# Minibinder mutations against BolA-like protein 2

Target, BolA-like protein 2 from Penicillium: MADTFGITTDSLKNKLTEALQAQHVEVEDLSGGCGQAFQAVIVSPQFESKTMLARHRLVNSALKAEIAAIHAWTPKCYTPEQWQALQQ

Starting binder, 66 residues: SDEEEEEDAEFIKEMLKKQPSEDEAKEFLRRFLEDNDPDDEFVDKLLKKIDEEPLREVIEEFKRRR

Predicted starting complex, target first:
């Protein structure tokens, strides 16, 4: 689709990493490679001391055009400390 | 402030629209309400913005349990 042209797991990962200074990003295309629905794990120190809403606002500001163009977007936002705790 | 809360309620509405299904939107909303325990004024703002009856029922259930 023209509206989602260039939106891929790689392009979202790169943009999130740069915009949020993320230490770790995972992006999965939930639409079988059609670029219509994505979920993500985002690990960034910029989420520290922020509420759930504030974290989602940071993500949506970084990806405003992309989120508007896709049907579904499901980010999970962790600080590095929160992410480390989940790995143990 | 009232303006910040109105913007937050609108933002939650937009995030609910981006959930892949009604069930996932309900779960997102339940988690938000449990984690943030918003006051009655904010809850009323959400109810004014959300039209979908299943999502409204999640909010009403939250109000009843308080």
């Amino acid at each position: 689709m023209a509206d989602t042209f260039g939106i891929t797991t790689d392009s979202l990962k790169n943009k999130l990493t740069e915009a949020l200074q993320a230490q770790h990003v995972e992006v999965e295309d939930l639409s079988g490679g059609c670029g219509q629905a994505f979920q993500a794990v985002i690990v960034s120190p910029q989420f520290e001391s922020k509420t759930m809403l504030a974290r989602h606002r940071l993500v949506n500001s970084a990806l405003k055009a992309e989120i508007a163009a896709i049907h579904a977007w499901t980010p999970k936002c962790y600080t590095p400390e929160q992410w480390q705790a989940l790995q143990q | 402030s009232d303006e910040e809360e109105e913007e937050d309620a609108e933002f939650i509405k937009e995030m609910l629209k981006k959930q892949p299904s009604e069930d996932e939107a309900k779960e997102f909303l339940r988690r938000f309400l449990e984690d943030n325990d918003p006051d009655d004024e904010f809850v009323d703002k959400l109810l004014k913005k959300i039209d979908e009856e299943p999502l409204r029922e999640v909010i009403e259930e939250f109000k009843r349990r308080r």

The site covered a target helix carrying Met52, Leu53, His56, Arg57 and Asn60, along with the stretch from Ile67 to Trp73. The binder's first helix lay across this surface, and its second reached Met52. All structures and mutation effects described here were predicted by computation, and none was measured. Each mutant was compared with the working design, the best sequence up to that point.

## 1. Methionine 15 to tryptophan

The binder with methionine 15 changed to tryptophan was predicted to underperform the working design. Met15, in the first helix, had rested against the target's His56. Tryptophan kept that contact and also reached Asn60, Ile67, Trp73 and Pro75, but the binder's Ile12 lost touch with Leu53. The bulky ring may have gained its contacts at the expense of the helix's fit.

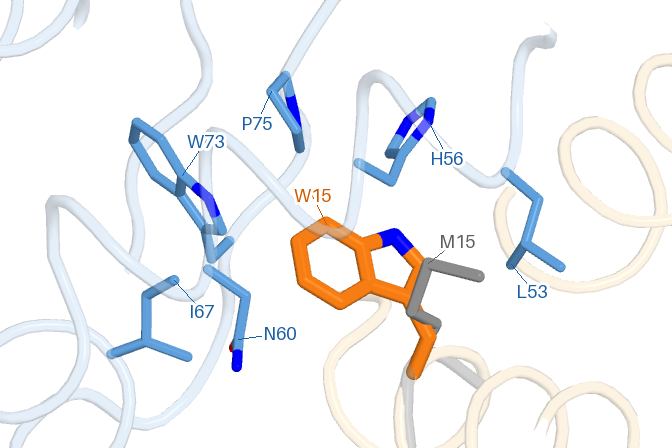
Methionine 15 to tryptophan near target His56, Asn60, Ile67 and Trp73, with the old side chain in gray, the new one in orange and target residues in blue. The close-ups each come from a single predicted structure, whose polar contacts are dashed; the text counts only contacts that most of the models share.

## 2. Lysine 18 to tyrosine

There was reason to expect that lysine 18 to tyrosine would make binding much weaker. Lys18, at the end of the first helix, had lain against the target's Ile67 and hydrogen-bonded to the backbone of Ile67 and Ile70, while its own backbone paired with that of Trp73. The mutant could not be placed reliably on the target. Tyrosine probably could not replace an amine that donates to several backbone carbonyls at once.

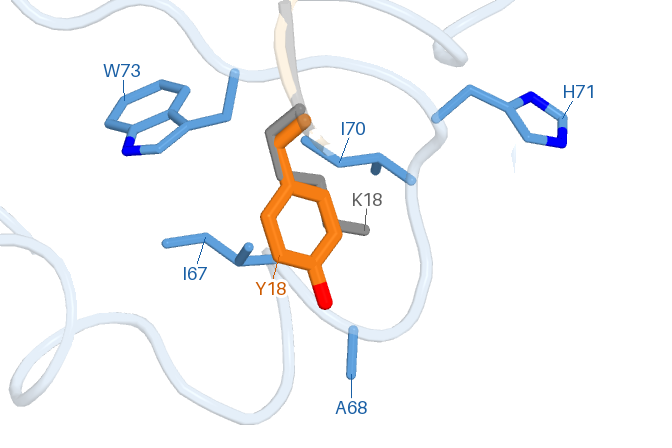
Lysine 18 to tyrosine, with target Ile67, Ile70 and Trp73.

## 3. Phenylalanine 28 to tryptophan

For the phenylalanine 28 to tryptophan mutant, the interface was predicted to bind far worse. Phe28, in the second helix, had made a nonpolar contact with the target's Met52. No dependable complex emerged with tryptophan, whose larger ring may not have fitted the same space.

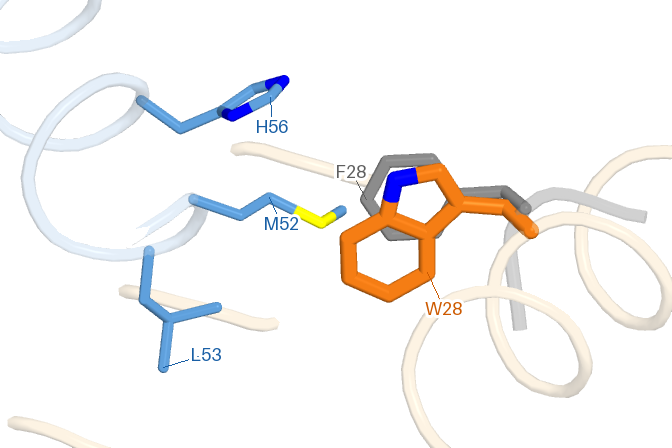
Phenylalanine 28 to tryptophan, laid onto the earlier pose beside target Met52, Leu53 and His56.

## 4. Phenylalanine 28 to methionine

The binder with phenylalanine 28 changed to methionine fell far short of the working design in predicted binding. Its position on the target again became uncertain. Since both a larger ring and a flexible nonpolar chain fared badly, phenylalanine's particular shape seemed to matter, either against the target's Met52 or within the binder's own core.

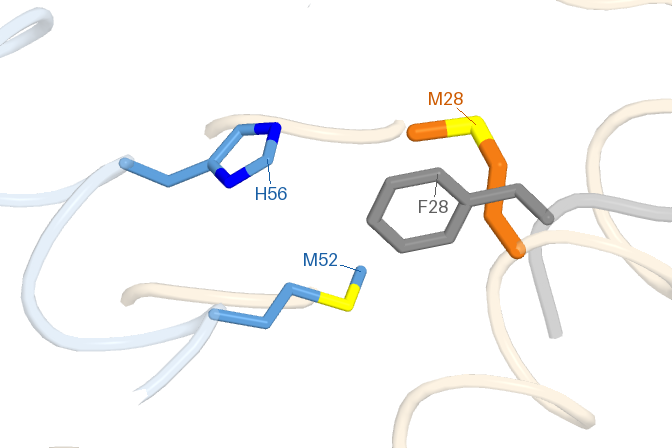
Phenylalanine 28 to methionine, laid onto the earlier pose beside target Met52 and His56.

## 5. Lysine 18 to glutamate

Lysine 18 to glutamate was expected to weaken binding greatly, and it gave no trustworthy binding arrangement. Glutamate reverses the charge and accepts hydrogen bonds where lysine donates them. It would probably be repelled by the backbone oxygens of the target's Ile67 and Ile70.

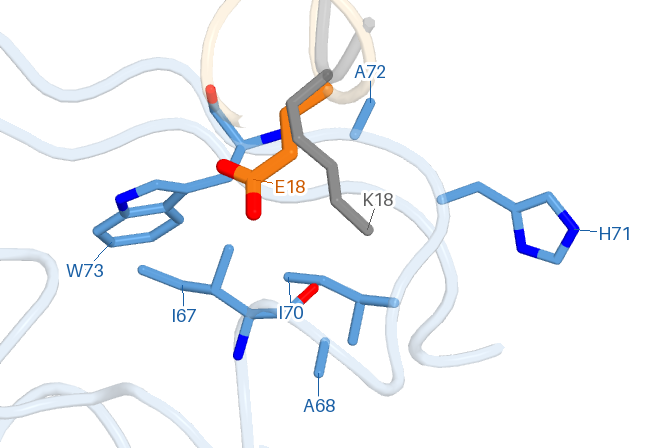
Lysine 18 to glutamate, laid onto the earlier pose beside target Ile67, Ile70 and Trp73.

## 6. Methionine 15 to serine

With methionine 15 changed to serine, the modelled interface bound about as well as before. The short side chain gave up the contact with the target's His56 and found no lasting replacement, and the binder's Ile12 again left Leu53. Those contacts therefore seemed dispensable, which made bulk the likelier reason for tryptophan's result. The working design kept Met15.

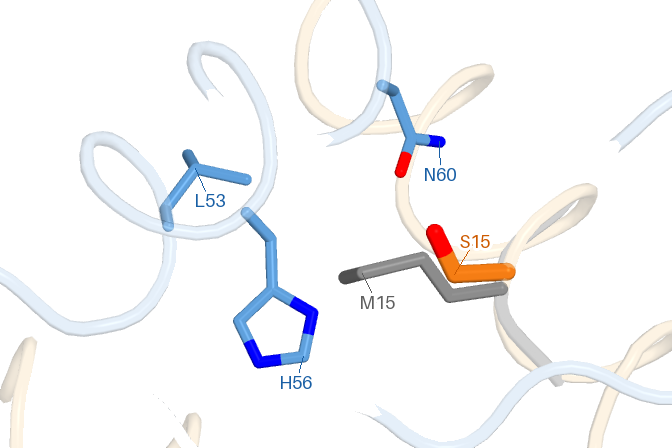
Methionine 15 to serine, with target Leu53, His56 and Asn60.

## 7. Aspartate 35 to alanine

The binder with aspartate 35 changed to alanine was predicted to underperform the working design by a wide margin. Asp35, in the second helix, had held no consistent contact with the target, yet the mutant had no well-defined placement. The contacts did not explain this result.

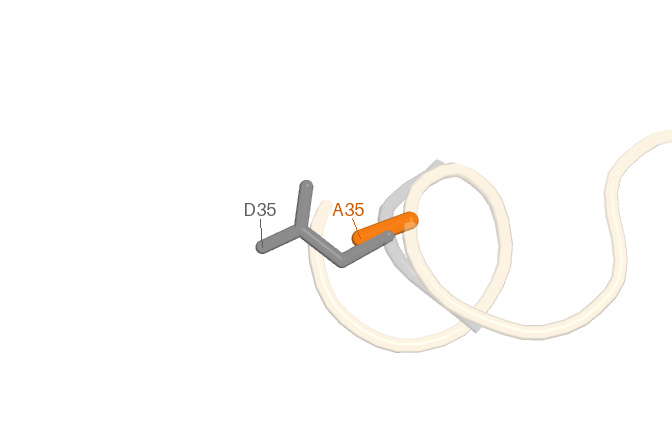
Aspartate 35 to alanine, laid onto the earlier pose, with no target residue near enough to be drawn.

## 8. Phenylalanine 11 to isoleucine

There was reason to expect much weaker binding from phenylalanine 11 to isoleucine. From the first helix, Phe11 had nestled among the target's Leu53, His56, Arg57 and Asn60. The mutant could not be docked with any certainty. Isoleucine is also nonpolar, but its shorter, branched side chain probably could not cover the surface that the flat ring had.

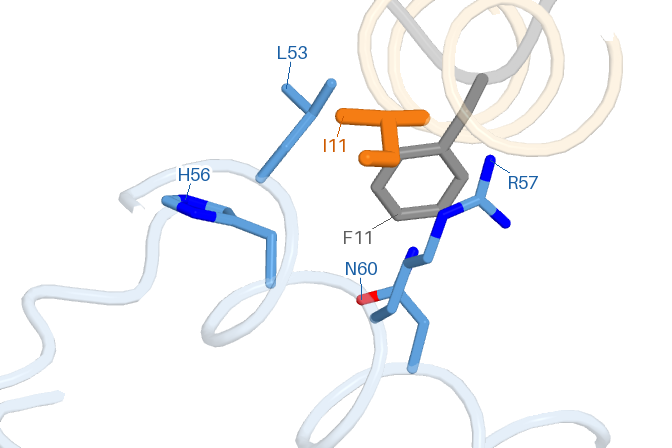
Phenylalanine 11 to isoleucine, laid onto the earlier pose beside target Leu53, His56, Arg57 and Asn60.

## 9. Lysine 18 to tryptophan

For the lysine 18 to tryptophan mutant, the computed interface bound far worse, and the binder's placement was unreliable. Like tyrosine, tryptophan put a rigid ring where a slender, charged chain had reached the backbone of the target's Ile67 and Ile70. Its ring NH was apparently no substitute for the amine.

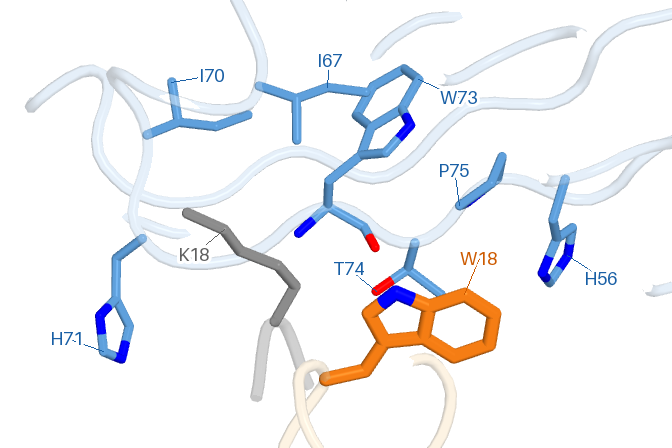
Lysine 18 to tryptophan, with target His56, Ile67, Ile70 and Trp73.

## 10. Arginine 31 to glutamate

The binder with arginine 31 changed to glutamate was predicted to outbind the working design. Arg31, in the second helix, had made no sustained contact, whereas glutamate lay against the target's Met52 and hydrogen-bonded to His56. Elsewhere on the binder, Phe32 reached His56, Asp35 reached Thr51, and Met15 shifted from His56 to Asn60.

An acid plausibly suited this region better than a base, given the target's nearby His56 and positively charged Lys76, and it may have let the second helix settle closer. This mutant became the working design.

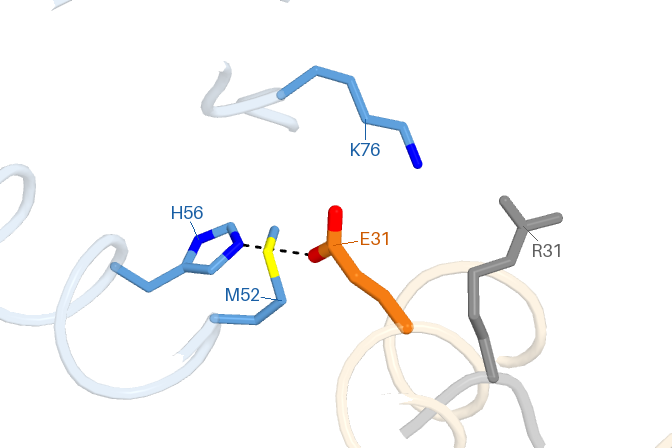
Arginine 31 to glutamate, with target Met52, His56 and Lys76.

## 11. Phenylalanine 11 to tyrosine

Phenylalanine 11 to tyrosine was expected to make binding much weaker. Tyrosine kept the contacts with the target's Leu53, His56, Arg57 and Asn60 and added a hydrogen bond to the His56 backbone. However, the binder's Glu31 left Met52 and His56 for a salt bridge with Lys76, and Met15 left Asn60.

Making room for the hydroxyl may have disturbed the neighboring fit. Together with the isoleucine result, this suggested a pocket closely matched to an unsubstituted phenyl ring.

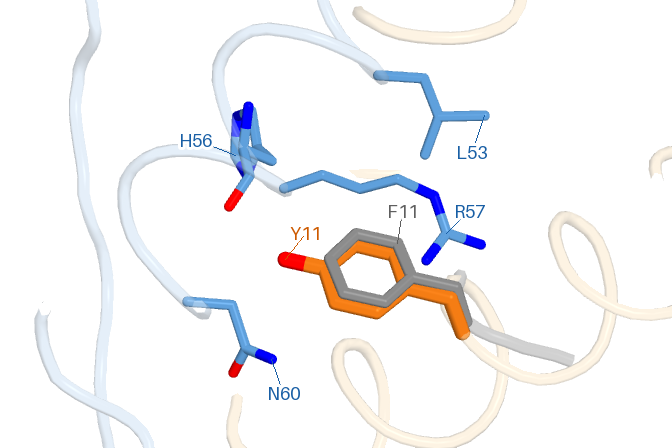
Phenylalanine 11 to tyrosine, with target Leu53, His56, Arg57 and Asn60.

## 12. Glutamate 31 to phenylalanine

For the glutamate 31 to phenylalanine mutant, the interface was predicted to bind worse. The ring still touched the target's Met52 but could not hydrogen-bond to His56. On the binder, Phe28 picked up contact with Met52 and Met15 moved back from Asn60 to His56, while Gln19 lost hydrogen bonds to Thr74 and the Trp73 backbone. Nonpolar contact alone apparently did not replace the acid, so Glu31 stayed.

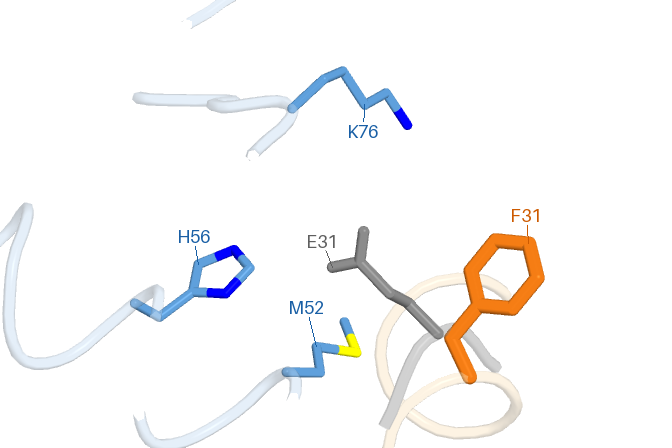
Glutamate 31 to phenylalanine, with target Met52, His56 and Lys76.

## 13. Aspartate 35 to methionine

The binder with aspartate 35 changed to methionine trailed far behind the working design in predicted binding. By this stage Asp35 touched the target's Thr51 and Met52 and hydrogen-bonded to the Met52 backbone. Methionine retained only the side-by-side contact with Met52. The binder's Glu31 again traded Met52 and His56 for Lys76, and Met15 returned from Asn60 to His56.

Both nonpolar replacements at position 35 had now fared badly, suggesting that the carboxylate mattered. The lost hydrogen bond could be only part of the reason, since it had not been a steady feature when alanine was tried.

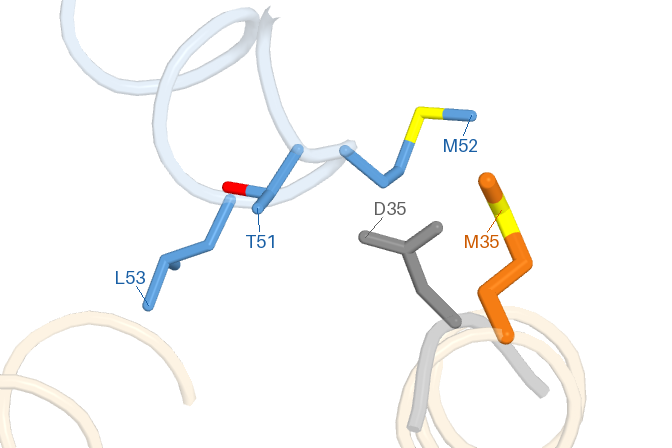
Aspartate 35 to methionine, with target Thr51, Met52 and Leu53.

## 14. Lysine 18 to proline

There was reason to expect that lysine 18 to proline would sharply weaken binding, and no convincing complex was obtained. Proline lacks the amine that had reached the target's Ile67 and Ile70. It also has no backbone NH and restricts the chain's shape, which may have upset the end of the helix and its pairing with the target's Trp73.

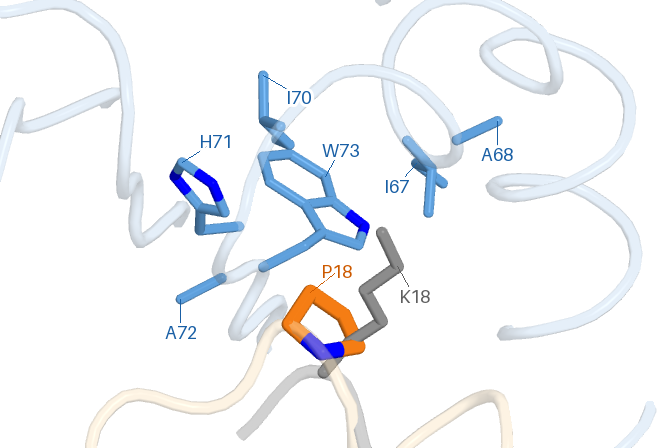
Lysine 18 to proline, laid onto the earlier pose beside target Ile67, Ile70 and Trp73.

## 15. Lysine 18 to glutamate, with Glu31 present

When lysine 18 to glutamate was repeated on the newer working design, the modelled interface bound far worse. This time the binder adopted a different pose. Glu18 lay against the target's His56 and Arg57, forming a salt bridge with Arg57 and a hydrogen bond with Asn60. These pairings were chemically reasonable, but they apparently did not make up for leaving Ile67, Ile70 and Trp73.

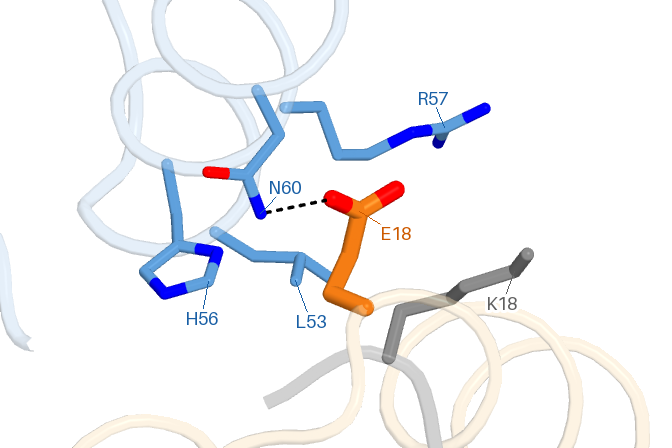
Lysine 18 to glutamate, with the old binder laid onto the new pose beside target His56, Arg57 and Asn60.

## 16. Aspartate 8 to phenylalanine

The binder with aspartate 8 changed to phenylalanine was predicted to underperform the working design severely. Asp8, in the first helix, had touched the target's Leu53 and formed a salt bridge with Arg57. The mutant's position on the target was left unresolved. A ring might have suited Leu53, but it removed the arginine's charge partner and may also have been too bulky.

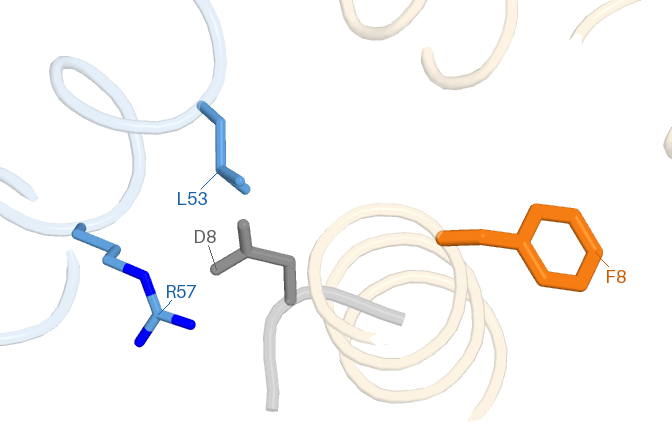
Aspartate 8 to phenylalanine, laid onto the earlier pose beside target Leu53 and Arg57.

## 17. Asparagine 36 to aspartate

There was reason to expect that asparagine 36 to aspartate would make binding much stronger. Asn36, in the second helix, had no regular partner on the target. Aspartate sat against Thr51 and Met52 and hydrogen-bonded to the backbone of Met52 and Leu53. These two residues begin a target helix, where exposed NH groups and a partial positive charge favor a carboxylate, so Asp36 probably acted as a helix cap.

Elsewhere on the binder, Phe28 gained contact with Met52, Phe32 left His56, and Met15 moved from Asn60 to His56. Glu31 exchanged its His56 hydrogen bond for a salt bridge with Lys76. That bridge had also appeared in mutants 11 and 13, so it was unlikely to explain the gain alone. The mutation was kept.

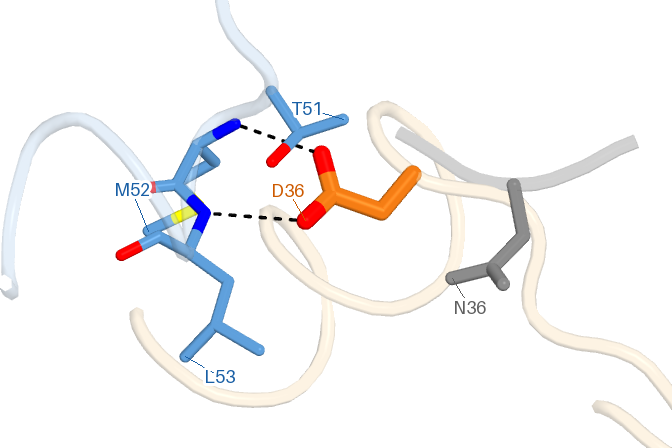
Asparagine 36 to aspartate, with target Thr51, Met52 and Leu53.

## The final design

The best design overall combined arginine 31 to glutamate with asparagine 36 to aspartate. It was predicted to bind far better than the starting binder, with a confidently modelled interface.

Final sequence: SDEEEEEDAEFIKEMLKKQPSEDEAKEFLREFLEDDDPDDEFVDKLLKKIDEEPLREVIEEFKRRR

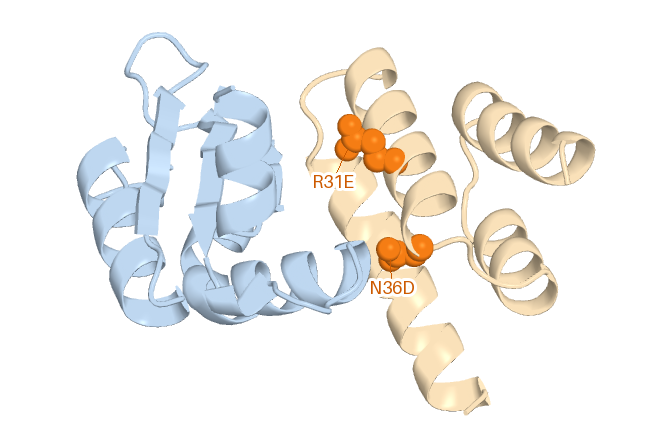
The whole final complex, with the target in pale blue, the binder in pale orange and the mutated Glu31 and Asp36 side chains as orange spheres.

## What the target wanted from a binder

On the binder's first helix, the predictions favored an aspartate at position 8 to pair with the target's Arg57, and a phenylalanine at 11 among Leu53, His56, Arg57 and Asn60. They also favored a lysine at 18, donating hydrogen bonds to the backbone of Ile67 and Ile70, and every substitute tried there was heavily penalized.

On the second helix, they favored phenylalanine at 28 against the target's Met52, glutamate at 31 within reach of His56 or Lys76, and aspartate at 36 facing the backbone of Met52 and Leu53. Aspartate was also preferred at 35, although its role was less clear.

The predictions argued against replacing the acids at 8, 31 or 35 with nonpolar side chains, and against altering the rings at 11 and 28, even by a single hydroxyl in the case of Phe11. Position 15 tolerated a small side chain but was penalized for a bulky one. Extra contacts were no guarantee of better predicted binding, and both gains came from placing an acid near the target's hydrogen-bond donors.